# Sequence changes in a minibinder for a ketosteroid isomerase-related protein

The target is a ketosteroid isomerase-related protein from Streptosporangiaceae.

Target sequence: MSVERSPQEAVTALYDAFLAGDFGAVELVLADDVQYTYLSGGPSPQRLTRRGKAEVRSFLMDISQQADLQDFSVHRILPSATTVVVQGSETARLKQQGIAVTSDWVQVFDVQAGAITHMAEYSIPVPSPTAES

Starting binder sequence: SDEMVEKLVELLRSIIDNPDMSYEEIEREEREMVRAYGATPEEAPFMGAAIYIAVEVREYLKQAQQ

Every structure and outcome here is computed, and none is measured.

1. Q: In the starting binder, the first parent sequence, Glu56 of helix 3 touches target Ile124, while Tyr60 covers target Gly41, Gly42, Pro45 and Ile124. What does E56M+Y60L do? A: Predicted binding is reduced, so the pair is dropped. Met56 keeps Ile124, and Leu60 retains only Gly41 and Ile124. This step cannot show which change is responsible.

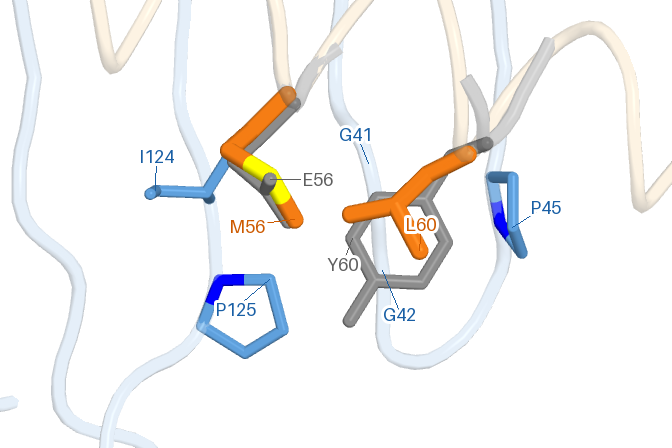
E56M+Y60L near target Gly41, Gly42, Pro45 and Ile124, with old side chains gray, new ones orange and target residues blue. Only one of the repeated predictions is pictured each time, with dashes for its possible hydrogen bonds; some don't hold up in repeat predictions, and the text doesn't count them.

2. Q: Binder Leu12, in helix 1, rests against target Tyr122. How does L12Y fare? A: It is computed to be highly unfavorable and is discarded. The model cannot place this variant with confidence, so its contacts are unknown. A bulky ring with a polar tip may not fit where leucine does.

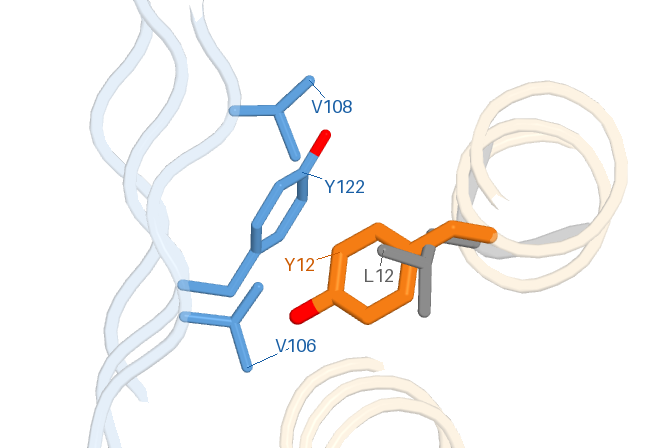
L12Y beside target Val106, Val108 and Tyr122.

3. Q: In binder helix 3, Ile53 touches target Asp104, Trp105, Val106, Tyr122 and Ile124, and Leu61 touches target Pro45 and Arg47. What follows from I53L+L61V? A: The variant is expected to be a much weaker binder and is set aside. Leu53 loses Tyr122 and Val61 loses Pro45. All these binder side chains are hydrophobic, so shape probably matters, though the two effects are not separated here.

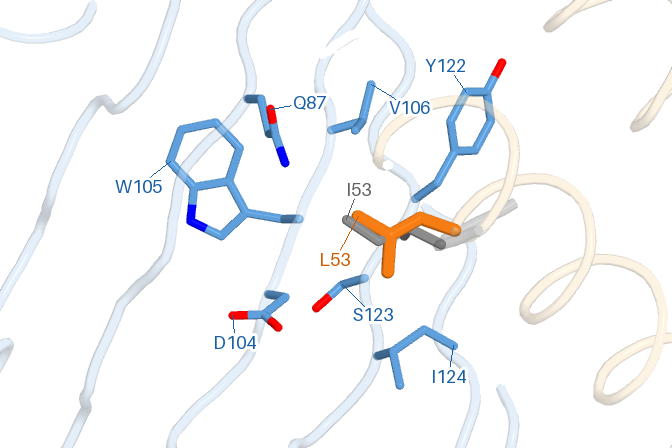
I53L among target Asp104, Trp105, Val106, Tyr122 and Ile124.

4. Q: Binder Val9, in helix 1, meets Val108 on a target strand. What is the effect of V9L? A: Predicted binding is sharply reduced, and valine stays. Leu9 keeps Val108 and adds target Thr83, but binder Leu61 loses target Pro45. The longer side chain may shift the binder's seating.

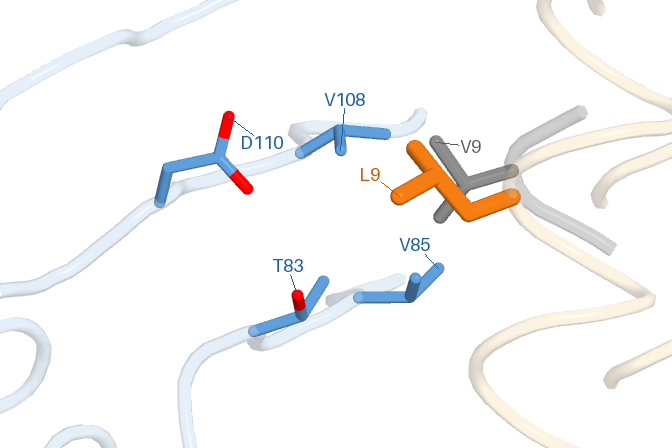
V9L near target Thr83, Val85 and Val108.

5. Q: What about V9Q, at the same contact with target Val108? A: This change is predicted to be harmful and is dropped. Gln9 keeps Val108 and hydrogen-bonds to target Asp110. That bond apparently does not repay the extra length or the cost of partly burying a polar group.

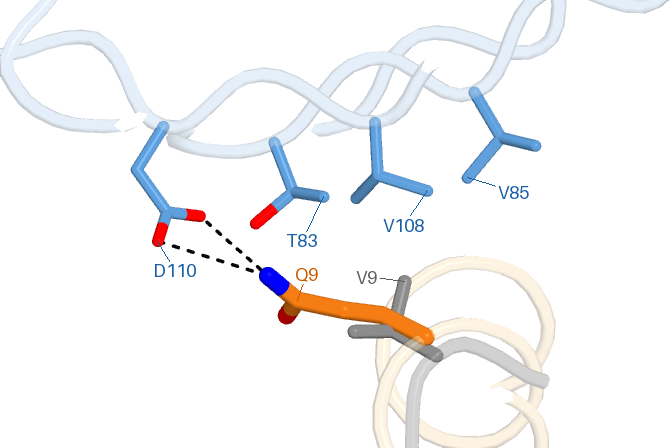
V9Q near target Val108 and Asp110.

6. Q: Binder Tyr60 spans the target's Gly41, Gly42, Pro45 and Ile124. How does Y60K compare? A: Predicted binding is essentially unchanged, and the parent sequence stands. Lys60 touches only Gly41, while binder Val57 gains target Ile124 and binder Leu61 gains target Gln46. These neighbors may compensate.

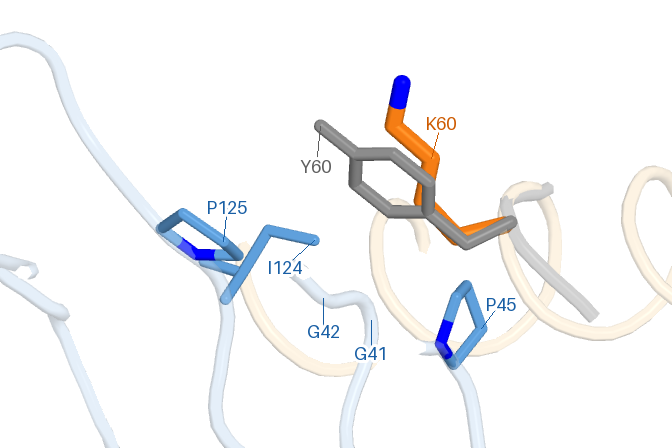
Y60K with target Gly41, Gly42, Pro45 and Ile124.

7. Q: Glu42, in a binder loop, just grazes target Arg76. Does E42Q matter? A: It is computed to be neutral and is not kept. Gln42 is equally peripheral, which may explain why the charge is dispensable. New contacts from binder Val5 to target Pro79 and binder Leu8 to target Val85 bring no clear benefit.

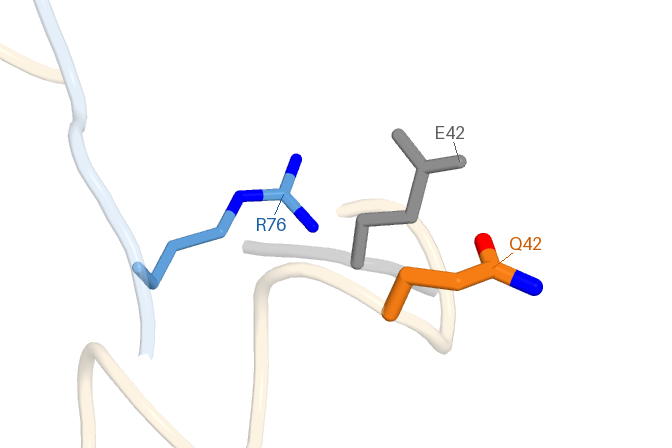
E42Q beside target Arg76.

8. Q: Binder Glu43, in helix 3, lies against target Leu78. What does the charge reversal E43K do? A: It is predicted to be harmless, though the parent sequence stays. Lys43 leaves Leu78 and only brushes target Arg76, suggesting that the original contact contributes little.

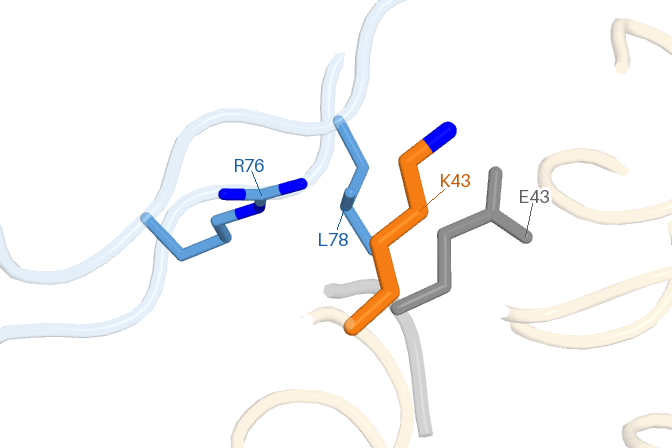
E43K near target Arg76 and Leu78.

9. Q: Binder Tyr60 still meets target Gly41, Gly42, Pro45 and Ile124. What happens with Y60W? A: Predicted binding is improved, and this becomes the parent sequence. Trp60 touches only Gly41 and Gly42, while binder Val5, Leu8 and Leu61 gain target Pro79, Val85 and Leu39, respectively. Glycines leave the loop backbone exposed, which plausibly suits a broad, flat indole ring.

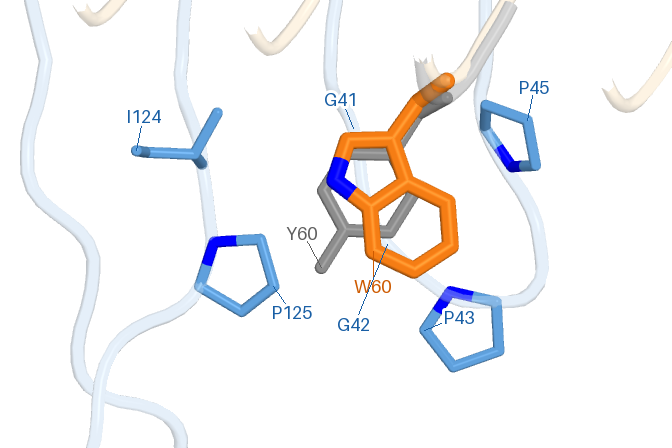
Y60W at the target loop containing Gly41, Gly42, Pro43 and Pro45.

10. Q: In binder helix 1, Asp2 touches target Ser80 and hydrogen-bonds to the backbone of target Ala81, while Asp17 has no lasting partner. How does D2M+D17Y fare? A: Predicted binding is about the same, so neither is kept. Met2 lies against Ser80 and Ala81, and Tyr17 skims target Thr37. Packing may offset the lost hydrogen bond.

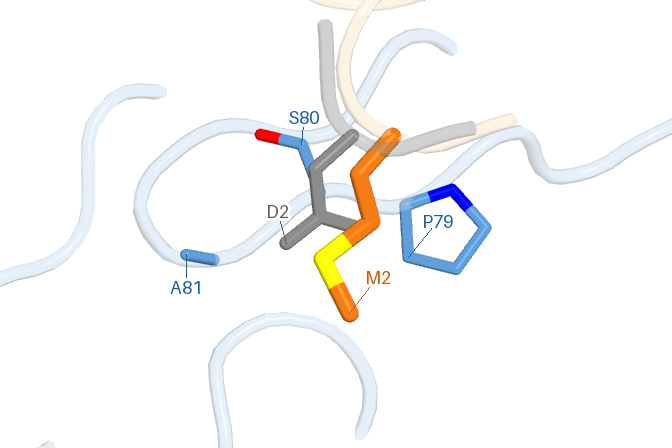
D2M beside target Pro79, Ser80 and Ala81.

11. Q: Binder Glu43 leans on target Leu78. What does E43I bring? A: The change is computed to be neutral and is left behind. Ile43 keeps the same contact. The site may be too exposed to reward a hydrophobic side chain.

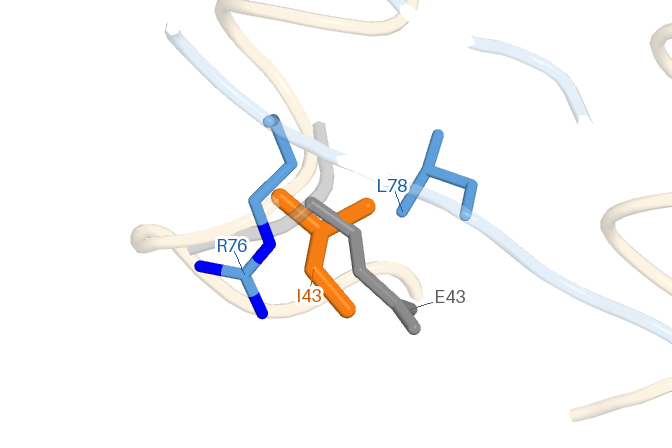
E43I near target Arg76 and Leu78.

12. Q: Binder Leu61 now touches target Leu39, Pro45 and Gln46. What is the result of L61F? A: The variant is expected to bind about as well, and the parent sequence stands. Phe61 keeps those partners and adds target Arg47. There seems to be room for a ring, but little to gain from it.

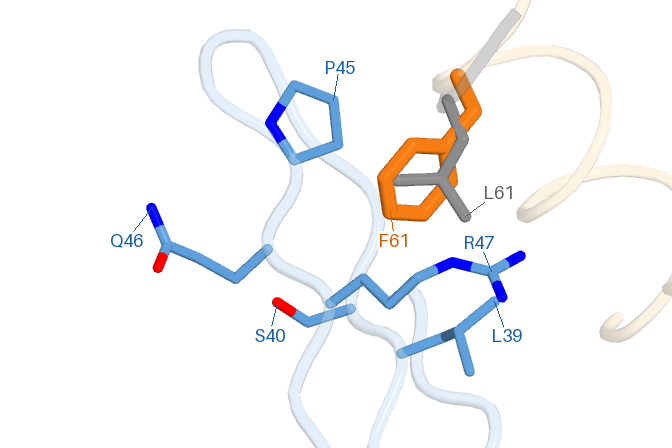
L61F among target Leu39, Pro45, Gln46 and Arg47.

13. Q: Binder Ala54, in helix 3, makes only glancing contact with target Tyr122. How does A54F fare? A: It is predicted to be very harmful and is discarded. Phe54 reaches target Val106 and Tyr122, but binder Leu8, Ile16 and Ala50 lose target Val85, Leu39 and Val106, respectively. The ring probably wedges the surfaces apart.

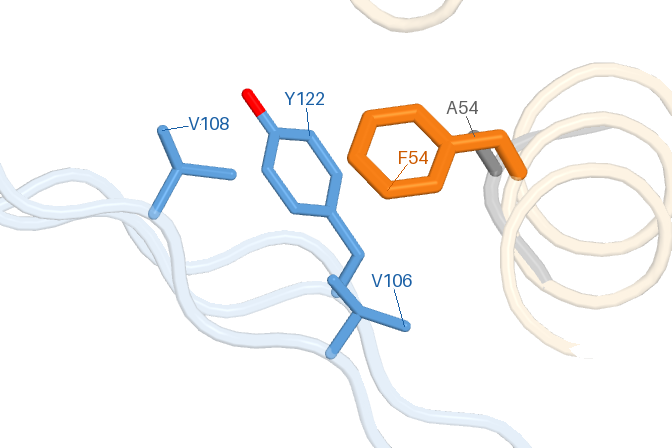
A54F near target Val106, Val108 and Tyr122.

14. Q: Binder Leu61 sits by target Leu39, Pro45 and Gln46. What does L61E do? A: Predicted binding is little changed, and leucine stays. Glu61 trades those contacts for a salt bridge to target Arg47, and binder Leu12 gains target Val85. The gains and losses may cancel.

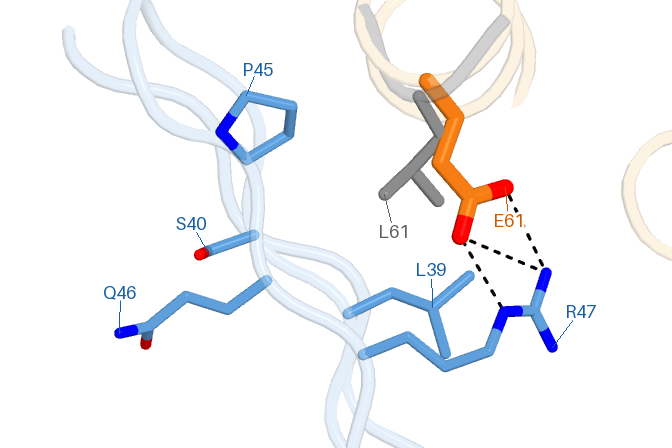
L61E near target Leu39, Pro45, Gln46 and Arg47.

15. Q: Binder Glu56 touches target Ile124. What is the effect of E56R? A: The reversal is predicted to be harmless but is not carried forward. Arg56 also touches Ile124, probably through the hydrocarbon part of its side chain, which would make charge unimportant.

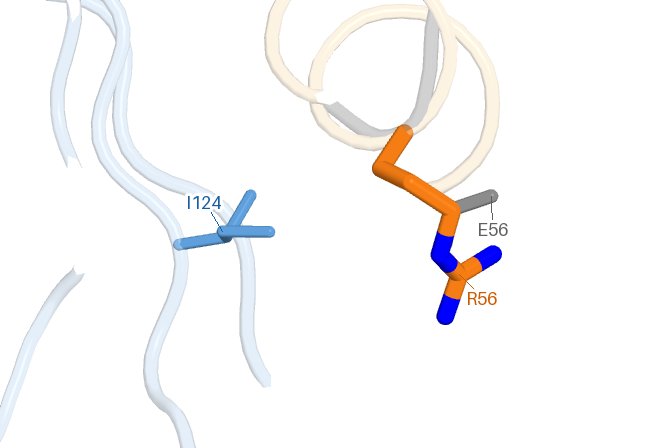
E56R beside target Ile124.

16. Q: With binder Leu61 against target Leu39, Pro45 and Gln46, what does L61V do alone? A: It is computed to be neutral, leaving the parent sequence in place. Val61 keeps only Leu39, while binder Trp60 picks up Pro45. This points to I53L as the likely cause of the loss in step 3, although that parent sequence had Tyr60.

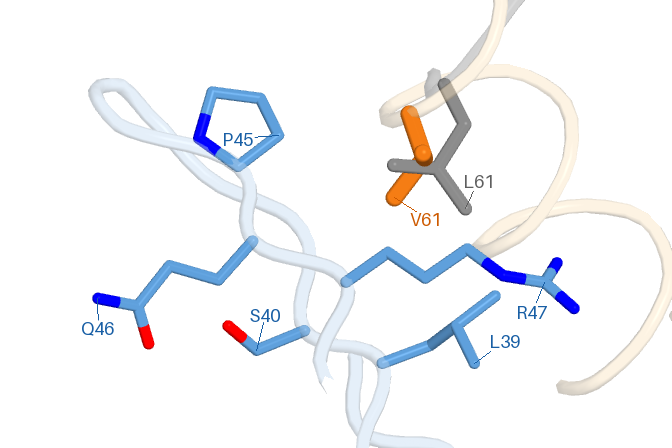
L61V near target Leu39, Ser40, Pro45 and Gln46.

17. Q: Binder Ile16, in helix 1, touches target Leu39 and Tyr122, and binder Phe46, in helix 3, touches target His75 and Arg76. What follows from I16V+F46L? A: The variant is expected to be a stronger binder and becomes the parent sequence. Val16 keeps the same partners, while Leu46 meets target Arg76, Ile77, Leu78, Val85 and Gln87. Among other shifts, binder Asp17 gains a salt bridge to target Arg47, and binder Arg13 loses one to target Asp110. Leucine may nestle into the strands better than a rigid ring, but neither change can be credited alone.

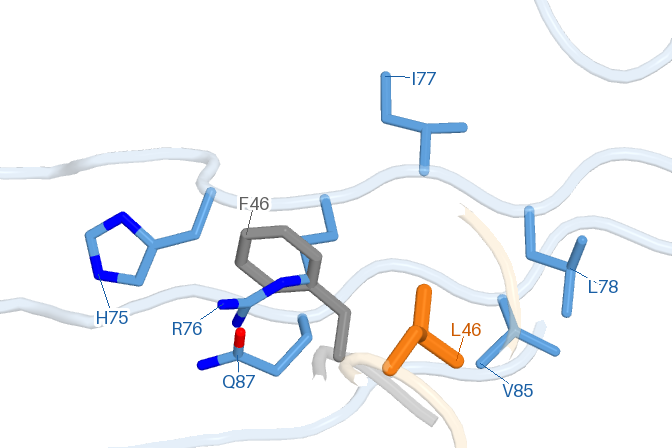
F46L among target His75, Arg76, Ile77, Leu78, Val85 and Gln87.

The best design overall carries I16V+F46L+Y60W. Its predicted binding is improved over the start, and its interface is modelled with confidence.

Final binder sequence: SDEMVEKLVELLRSIVDNPDMSYEEIEREEREMVRAYGATPEEAPLMGAAIYIAVEVREWLKQAQQ

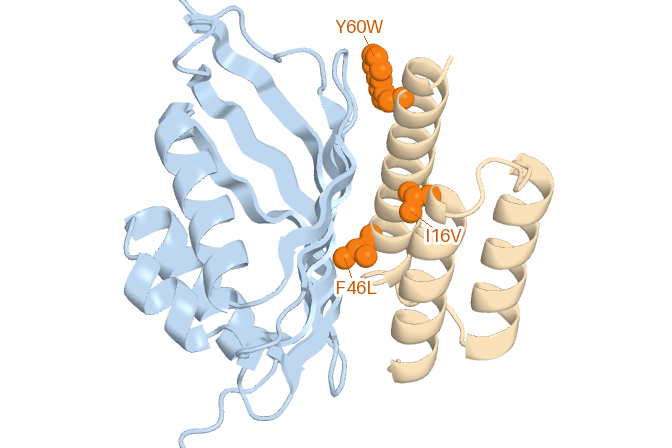
The final complex, with the target pale blue, the binder pale orange and the side chains from I16V+F46L+Y60W as orange spheres.

The predictions favor closely fitted hydrophobic side chains from binder helices 1 and 3 against the target's strands. Central to this are a compact Val9 on target Val108, an aliphatic Leu12 and a small Ala54 by target Tyr122, and probably the β-branched Ile53 across target Val106 and Tyr122. They also favor tryptophan at binder position 60 over the target's Gly41 and Gly42, and binder Val16 and Leu46 as a pair. Binder positions 42, 43, 56 and 61 accept different charges with little predicted effect. What the predictions advise against is extra bulk at binder positions 9, 12 and 54, even when it adds a contact or a hydrogen bond.